# A nanobody against an Actinomycetaceae flavodoxin-like protein

The starting design is a nanobody (VHH) modelled against a flavodoxin-like domain-containing protein from Actinomycetaceae. All structures and reported effects come from computational prediction, not measurement.

Target sequence: MEEGTVLSDLSQPEKRVLVVYNTITGFSKTYASWIHETLGGDLYALDELESAVKANVVDLQTYDLIIYGAGIRMHIMRGFKSFRALLKDADLLGKGKVIVFATGGTPQHPDRDWKSAARTFTRNELARGEYAYFYLEGGVKYEGLNPVEKKLLRIFSKRVQKYRHWGEWAVAVADKIADGYDHTNRESLEPLLDSARIIMERQ

Starting nanobody: EVQLVESGGGLVQTGDSLRLSCAASGSLSGFQYLAWFRQAPGKQRELVARVDRDDDTWYADFAKVRFTISRDTAKQTVYLQMSSLRPEDTAVYYCAVLGFIGLYWGQGTQVTVSS

Folding the sequences together gives this model.
Amino acid sequence: MEEGTVLSDLSQPEKRVLVVYNTITGFSKTYASWIHETLGGDLYALDELESAVKANVVDLQTYDLIIYGAGIRMHIMRGFKSFRALLKDADLLGKGKVIVFATGGTPQHPDRDWKSAARTFTRNELARGEYAYFYLEGGVKYEGLNPVEKKLLRIFSKRVQKYRHWGEWAVAVADKIADGYDHTNRESLEPLLDSARIIMERQ
Amino acid sequence: EVQLVESGGGLVQTGDSLRLSCAASGSLSGFQYLAWFRQAPGKQRELVARVDRDDDTWYADFAKVRFTISRDTAKQTVYLQMSSLRPEDTAVYYCAVLGFIGLYWGQGTQVTVSS
């Protein structure tokens, strides 16, 4: 048994984590599940969380850390408006308790990671350090998308395959994007998990 | 782009004090937390202390009495004041900034405490 000392076991009863995911293709759920296995706490899909809050089954104020993960559409994390509303209604904005992660189909890259979901956040949120933000490579999956989303993704896929010279990201995925792929990687969570440890520690 | 440069490490004797500094190039506006971590040989990196925008602090148990984290907003610098140093405090000390751009680390500064 691991020596159950403080830093390697963040599931201790005095620290409560809420992990929330919003996904159609499952990549954000995969990461959310791995985070939940590591940190413990509660795990909800966003719509389930909304229902639980409305029914007074969940009180967001009781958590030391809230993590929200979602796929990206047009540089916006899915469902973020609803998630922000939950935080606002619970008076949790500005409290330093929130990590967000976005999943997408391209490799992680320092120059692009923050830009992948840049339209999600307001200027005030960015200036105040409202969220710690991480990009995690997920994949490309066509099942579960509505017809408009499928069409847009297939158009994007054809362009990536034709225009490999757009950059390293295009080269990296061009041969696989037509059929889809899953590039989720549990080790990609280490910076997020380090950040969770910073936030969750309480006196 | 924020770059972090630690300084103030070195070789000291048991019982000595040492102040580590971490200077940021670029703006720290928008951070959630500033933190110090350490990594001793053969061990995992561990959180030593953190401070938030309201100057609320947290310390690991080994640091609660002997170490103080502070910051100077005008200089964009975070400090770790270490006193009553022991050989088990020997480690590379890293400062870190957590915010919208994720988690940024400095290069680390070596602290060696001889008996």

Numbering is sequential along each chain and follows no antibody scheme.

The nanobody's CDR3 lies along a target strand, where Phe100 and Gly102 form backbone hydrogen bonds with target Tyr133. The Phe100 ring rests against target Trp114, Phe121 and Leu126. Binder Tyr33, Phe37, Leu47, Arg50 and Leu98 gather around Ile198 on the target's last helix, and binder Trp58 covers the tail beyond it. The first working design is this starting sequence.

## The target's last helix and tail

Trial 1, Arg50→Phe/Leu98→Lys, is predicted to weaken binding greatly. Binder Arg50 hydrogen-bonds to the backbone of target Ile198 and Glu201, whereas Phe can only pack there. Lys98 gains a hydrogen bond to the target's Tyr133 backbone but gives up leucine's contacts with Ser195, Ile198 and Ile199, and the pose shifts. Both lost hydrogen bonds and a charge in a hydrophobic patch could contribute.

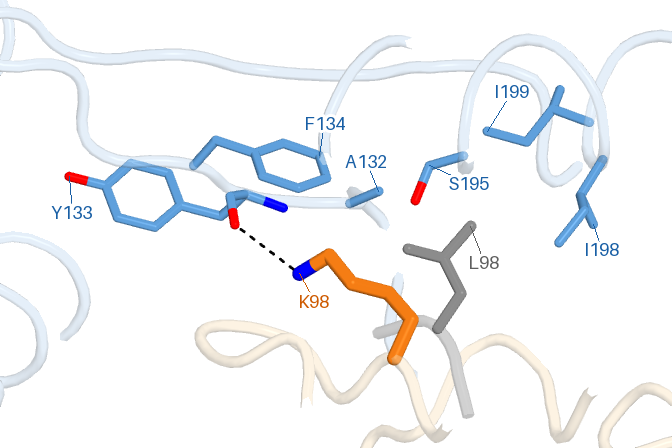
Leu98→Lys near target Ala132, Ile198 and Ile199, with the old side chain gray, the new one orange and target residues blue. In every panel, a dashed line is a polar contact in that particular model; a bond that most other predictions lack is treated as absent in the text.

In trial 2, Arg50→Asn leaves predicted affinity essentially unchanged. Asn loses arginine's backbone bonds but hydrogen-bonds to target Arg202, which also forms a salt bridge with binder Asp52. One polar network seems to replace another, and Arg50 stays.

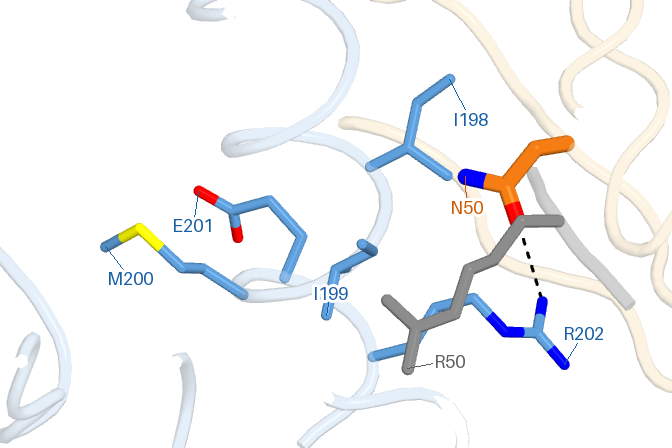
Arg50→Asn beside target Ile198, Glu201 and Arg202.

Trial 3 makes Trp58→Arg/Leu103→Ser, and the predicted effect is strongly negative. Binder Trp58 lies against target Glu201, Arg202 and Gln203, while Leu103 only grazes Phe134 and the last helix. The variant has no reliable modelled pose, so the cost cannot be traced to either mutation.

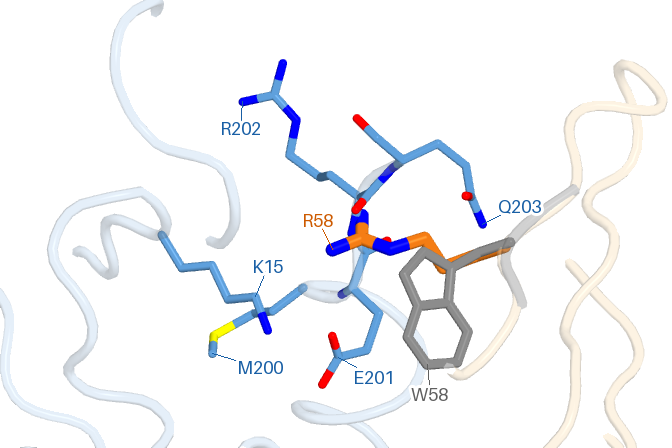
Trp58→Arg, overlaid on the working design's pose, near target Glu201, Arg202 and Gln203.

Gly30→Val/Trp58→Ile, trial 4, is expected to reduce affinity. Val30 touches target Ala127 but loses glycine's backbone hydrogen bond to it. Ile58 reaches the same tail residues as tryptophan, with less surface to offer. Either change could be responsible.

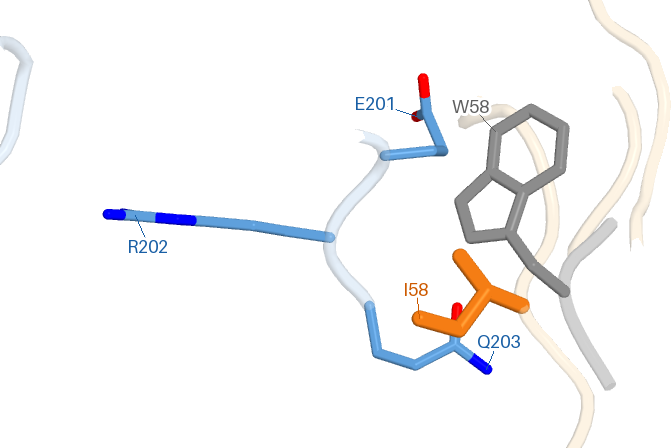
Trp58→Ile against target Glu201, Arg202 and Gln203.

With Arg50→Tyr in trial 5, the nanobody is predicted to bind far worse. No dependable pose emerges, but a rigid ring plausibly cannot reach the backbone of target Ile198 and Glu201 as flexible arginine does.

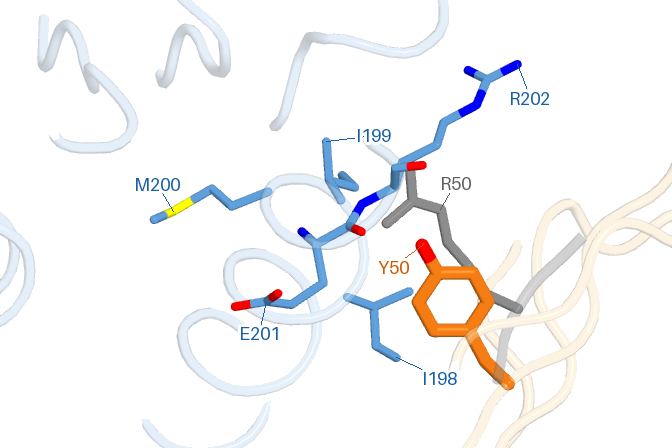
Arg50→Tyr near target Ile198 through Arg202.

## The CDR3 surface and its neighbors

Trial 6, Ala35→Ser/Phe100→Asp, is expected to reduce affinity sharply. Binder Ala35 only brushes target Ile198, whereas Phe100 sits among Trp114, Phe121 and Leu126. A carboxylate in that hydrophobic site is the likelier problem, though the mutations are not separated and the placement is uncertain.

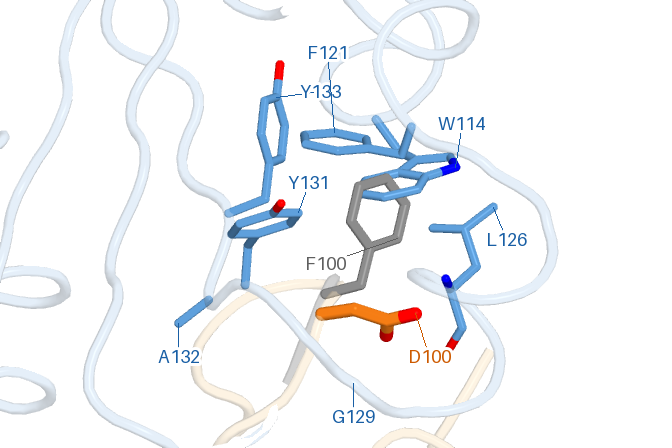
Phe100→Asp among target Trp114, Phe121, Leu126 and Tyr133.

For Arg50→Met in trial 7, the predicted effect is strongly negative, with no trustworthy pose. Methionine is long and flexible but cannot donate arginine's hydrogen bonds. Together with the Asn and Tyr results, this suggests that binder position 50 needs a hydrogen-bond donor without a bulky ring.

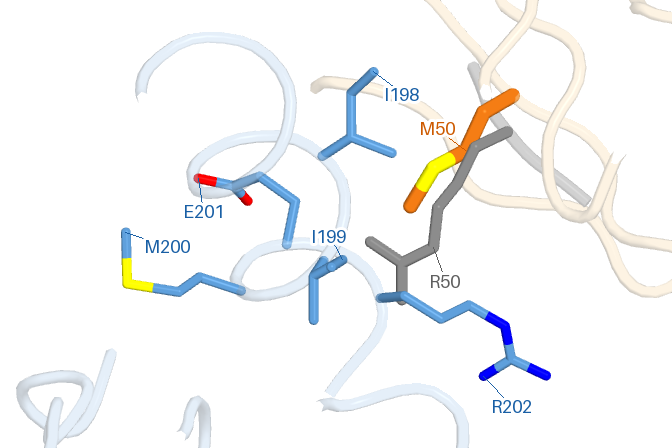
Arg50→Met beside target Ile198, Glu201 and Arg202.

Trial 8, Leu103→Trp, is predicted to weaken binding severely. Leucine makes only glancing contact with target Phe134, Pro191, Asp194, Ser195 and Ile198. The indole may be too large for this space, although the unresolved pose leaves that unconfirmed.

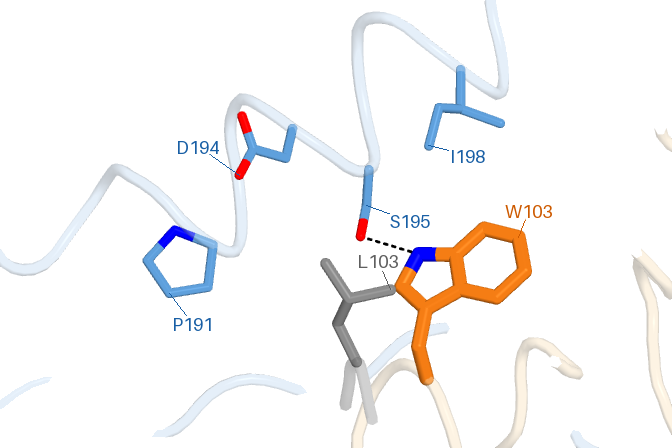
Leu103→Trp near target Pro191, Asp194, Ser195 and Ile198.

## Tail, strand and loop contacts

The Trp58→Val variant of trial 9 is predicted to bind worse. Valine still touches target Glu201, Arg202 and Gln203, and binder Arg50 adds a backbone hydrogen bond to Ile199, as it does in the Ile58 variant. The loss despite these contacts suggests that the tail favors a broad aromatic face over a small branched group.

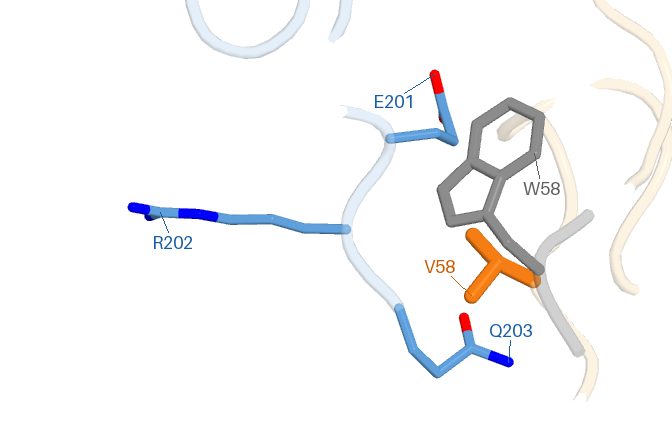
Trp58→Val against target Glu201, Arg202 and Gln203.

Trial 10 combines Phe100→Leu/Gly102→Ala and is expected to lower affinity substantially. Both binder positions pair with the target's Tyr133 backbone in the working design, and the variant cannot be placed reliably. Leucine preserves hydrophobicity, so a methyl group crowding the strand at 102 is a plausible but untested cause.

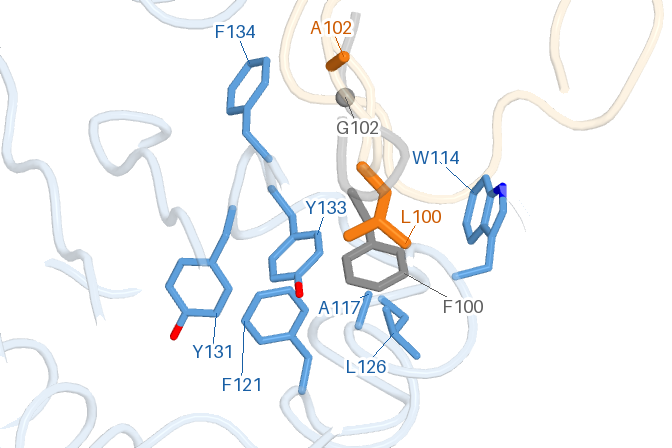
Phe100→Leu/Gly102→Ala near target Trp114, Phe121, Tyr133 and Phe134.

In trial 11, Gln32→Arg/Phe100→Val is predicted to strengthen binding. Arg32 trades glutamine's hydrogen bonds to the backbone of target Val98 and Glu130 for packing on Gly96. Val100 keeps the contacts with target Trp114, Phe121 and Leu126 and the backbone bond to Tyr133, but loses a bond to Tyr131. Binder Ile101 now also reaches Asp113 and Tyr133. Valine's preference for strand geometry may help, but neither mutation can be credited alone. Both enter the working design.

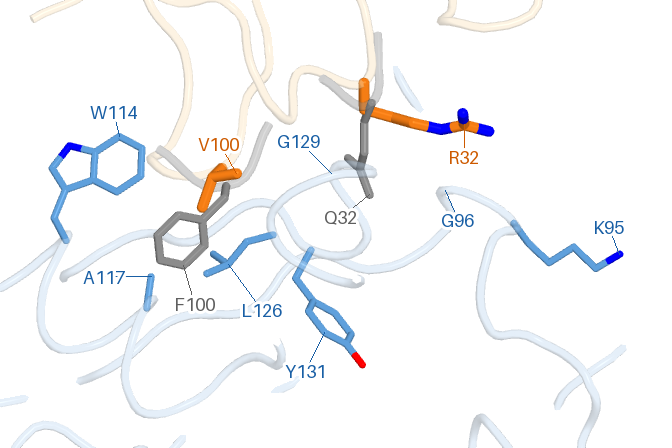
Gln32→Arg/Phe100→Val with target Gly96, Trp114, Leu126 and Tyr131.

Ile101→Pro, trial 12, has a negative predicted effect. Isoleucine touches target Asp113, Trp114 and Tyr133, and proline keeps only Trp114. Binder Val100 also loses its backbone bond to Tyr133, probably because the proline ring constrains the neighboring backbone. New packing by binder Leu103 does not compensate.

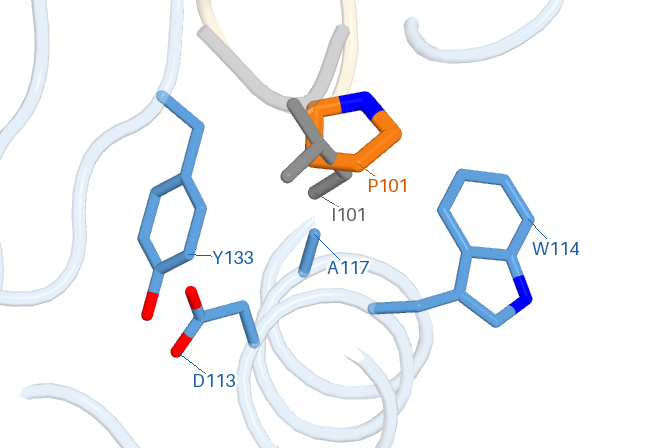
Ile101→Pro beside target Asp113, Trp114 and Tyr133.

## The hydrophobic patch around Ile198 and Ile199

Trial 13, Tyr59→Gly/Leu98→Arg, is predicted to bind much worse and yields no credible pose. Binder Tyr59 has no consistent target contact, while Leu98 nestles against Ala132, Ser195 and Ile199. As in trial 1, burying a charge at 98 is suspect, though glycine could also loosen the nanobody's fold.

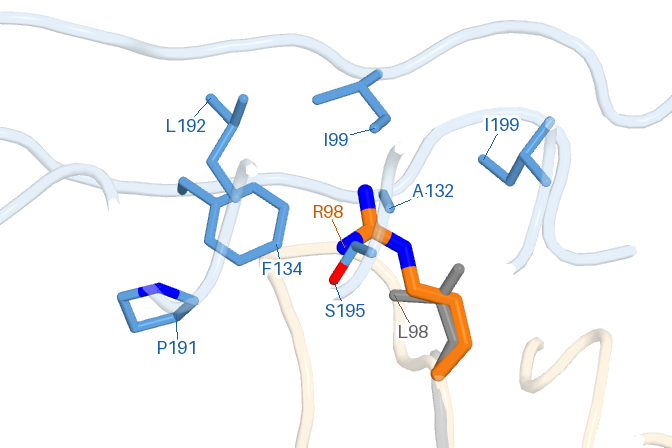
Leu98→Arg, overlaid on the working design's pose, near target Ala132, Ser195 and Ile199.

Tyr33→Trp/Ala35→Leu in trial 14 is expected to reduce affinity. Trp33 keeps target Ile199 and touches Gly96 but leaves Ile198, which Leu35 contacts as alanine does. Binder Leu47 and Arg50 also stop packing on Ile198. The added bulk seems to disturb a close fit, despite new hydrogen bonds elsewhere.

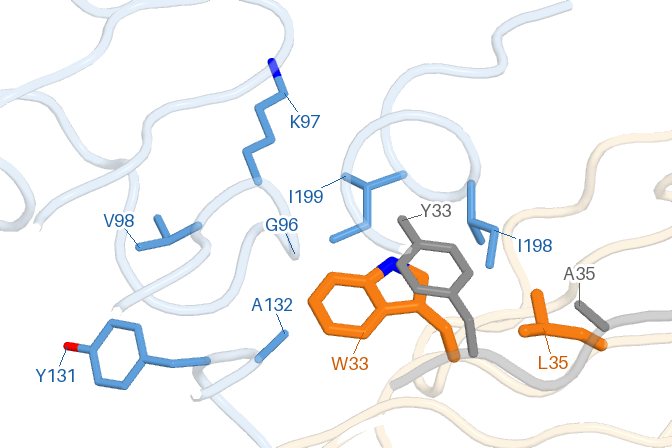
Tyr33→Trp/Ala35→Leu around target Gly96, Ile198 and Ile199.

## The rim near Arg128

The predicted effect of trial 15, Arg53→Lys/Leu103→Arg, is strongly negative. In the working design, binder Arg53 lies against target Arg128 and Leu103 against Asp194. Although Arg103 could in principle pair with that aspartate, no convincing pose forms. Lysine conserves the charge at 53, making the change at 103 the likelier cause.

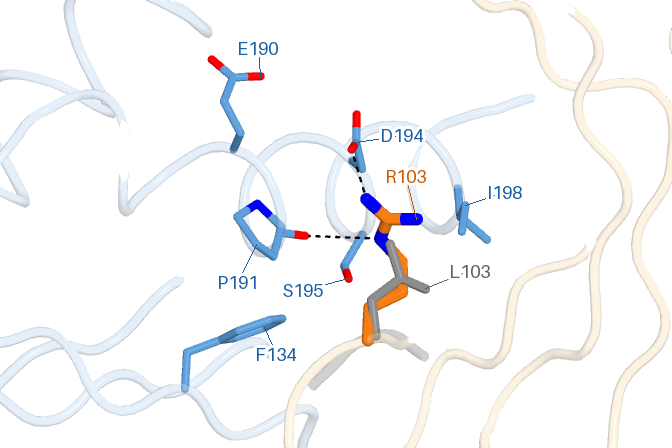
Leu103→Arg near target Phe134, Pro191 and Asp194.

Trial 16, Arg53→Ile/Tyr59→Arg, is expected to enhance affinity. Neither new residue holds a steady target contact, so the explanation is indirect. Removing Arg53 may relieve repulsion with target Arg128, against which binder Arg32 now packs. Binder Arg32 and Tyr33 also gain hydrogen bonds to the backbone of target Gly94 and Gly96, respectively. The pair is carried forward, with its separate contributions unknown.

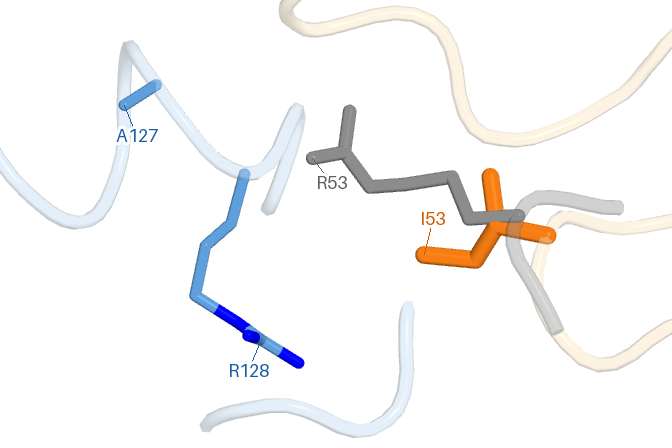
Arg53→Ile near target Ala127 and Arg128.

With Gly30→Ile, trial 17 is predicted to bind better. Isoleucine gives up the backbone hydrogen bond to target Ala127 and packs on Arg128, whose long aliphatic stem may suit a hydrophobic partner. The earlier Val30 touches Ala127 instead, but its different background and accompanying Trp58 mutation prevent a clean comparison. Ile30 joins the working design.

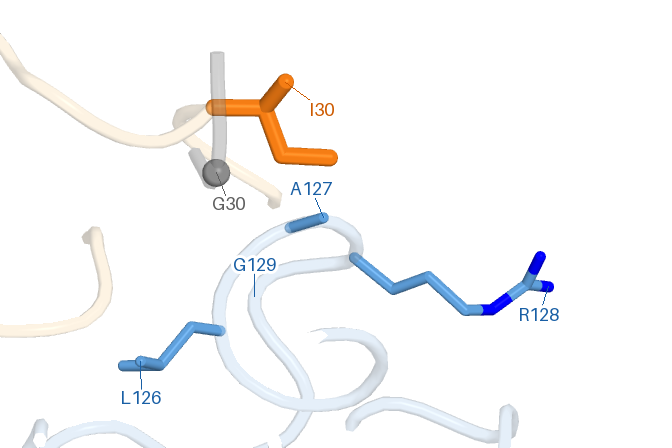
Gly30→Ile beside target Leu126, Ala127, Arg128 and Gly129.

## The resulting design

The best design carries Gly30→Ile/Gln32→Arg/Arg53→Ile/Tyr59→Arg/Phe100→Val. It is predicted to bind far better than the start, with a confidently modelled interface.

Final nanobody: EVQLVESGGGLVQTGDSLRLSCAASGSLSIFRYLAWFRQAPGKQRELVARVDIDDDTWRADFAKVRFTISRDTAKQTVYLQMSSLRPEDTAVYYCAVLGVIGLYWGQGTQVTVSS

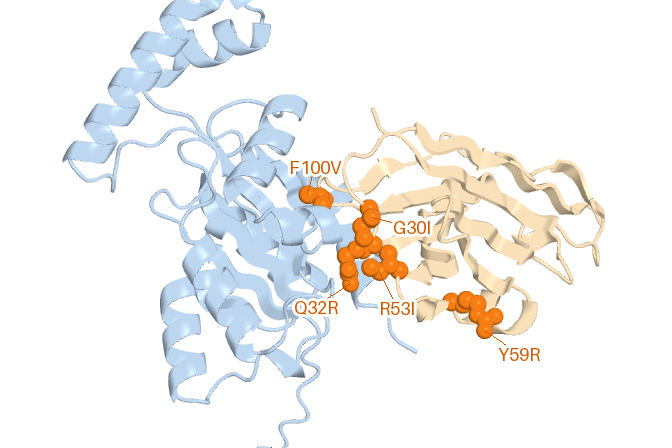
The final complex, with the target pale blue, the binder pale orange and side chains that differ from the start as orange spheres.

## What the target favors

The predictions favor a CDR3 that pairs with the target's Tyr133 backbone through binder positions 100 and 102. Hydrophobic Val100 faces target Phe121 and Leu126, Ile101 covers Trp114, and Gly102 stays small. Proline at 101 is disfavored, as is the pair that includes Asp100.

Target Ile198 and Ile199 favor the close hydrophobic fit of binder Tyr33, Ala35, Phe37, Leu47 and Leu98. Variants that enlarge 33 and 35 together, put a charge at 98 or replace Leu103 all have weaker predicted binding.

At the target's tail, the models prefer broad, aromatic Trp at binder position 58 and hydrogen-bonding Arg or Asn at 50, rather than Tyr or Met. Around target Arg128, they favor hydrophobic packing from binder Ile30 and, less certainly because each arrives in a pair, Arg at 32 and no positive charge at 53.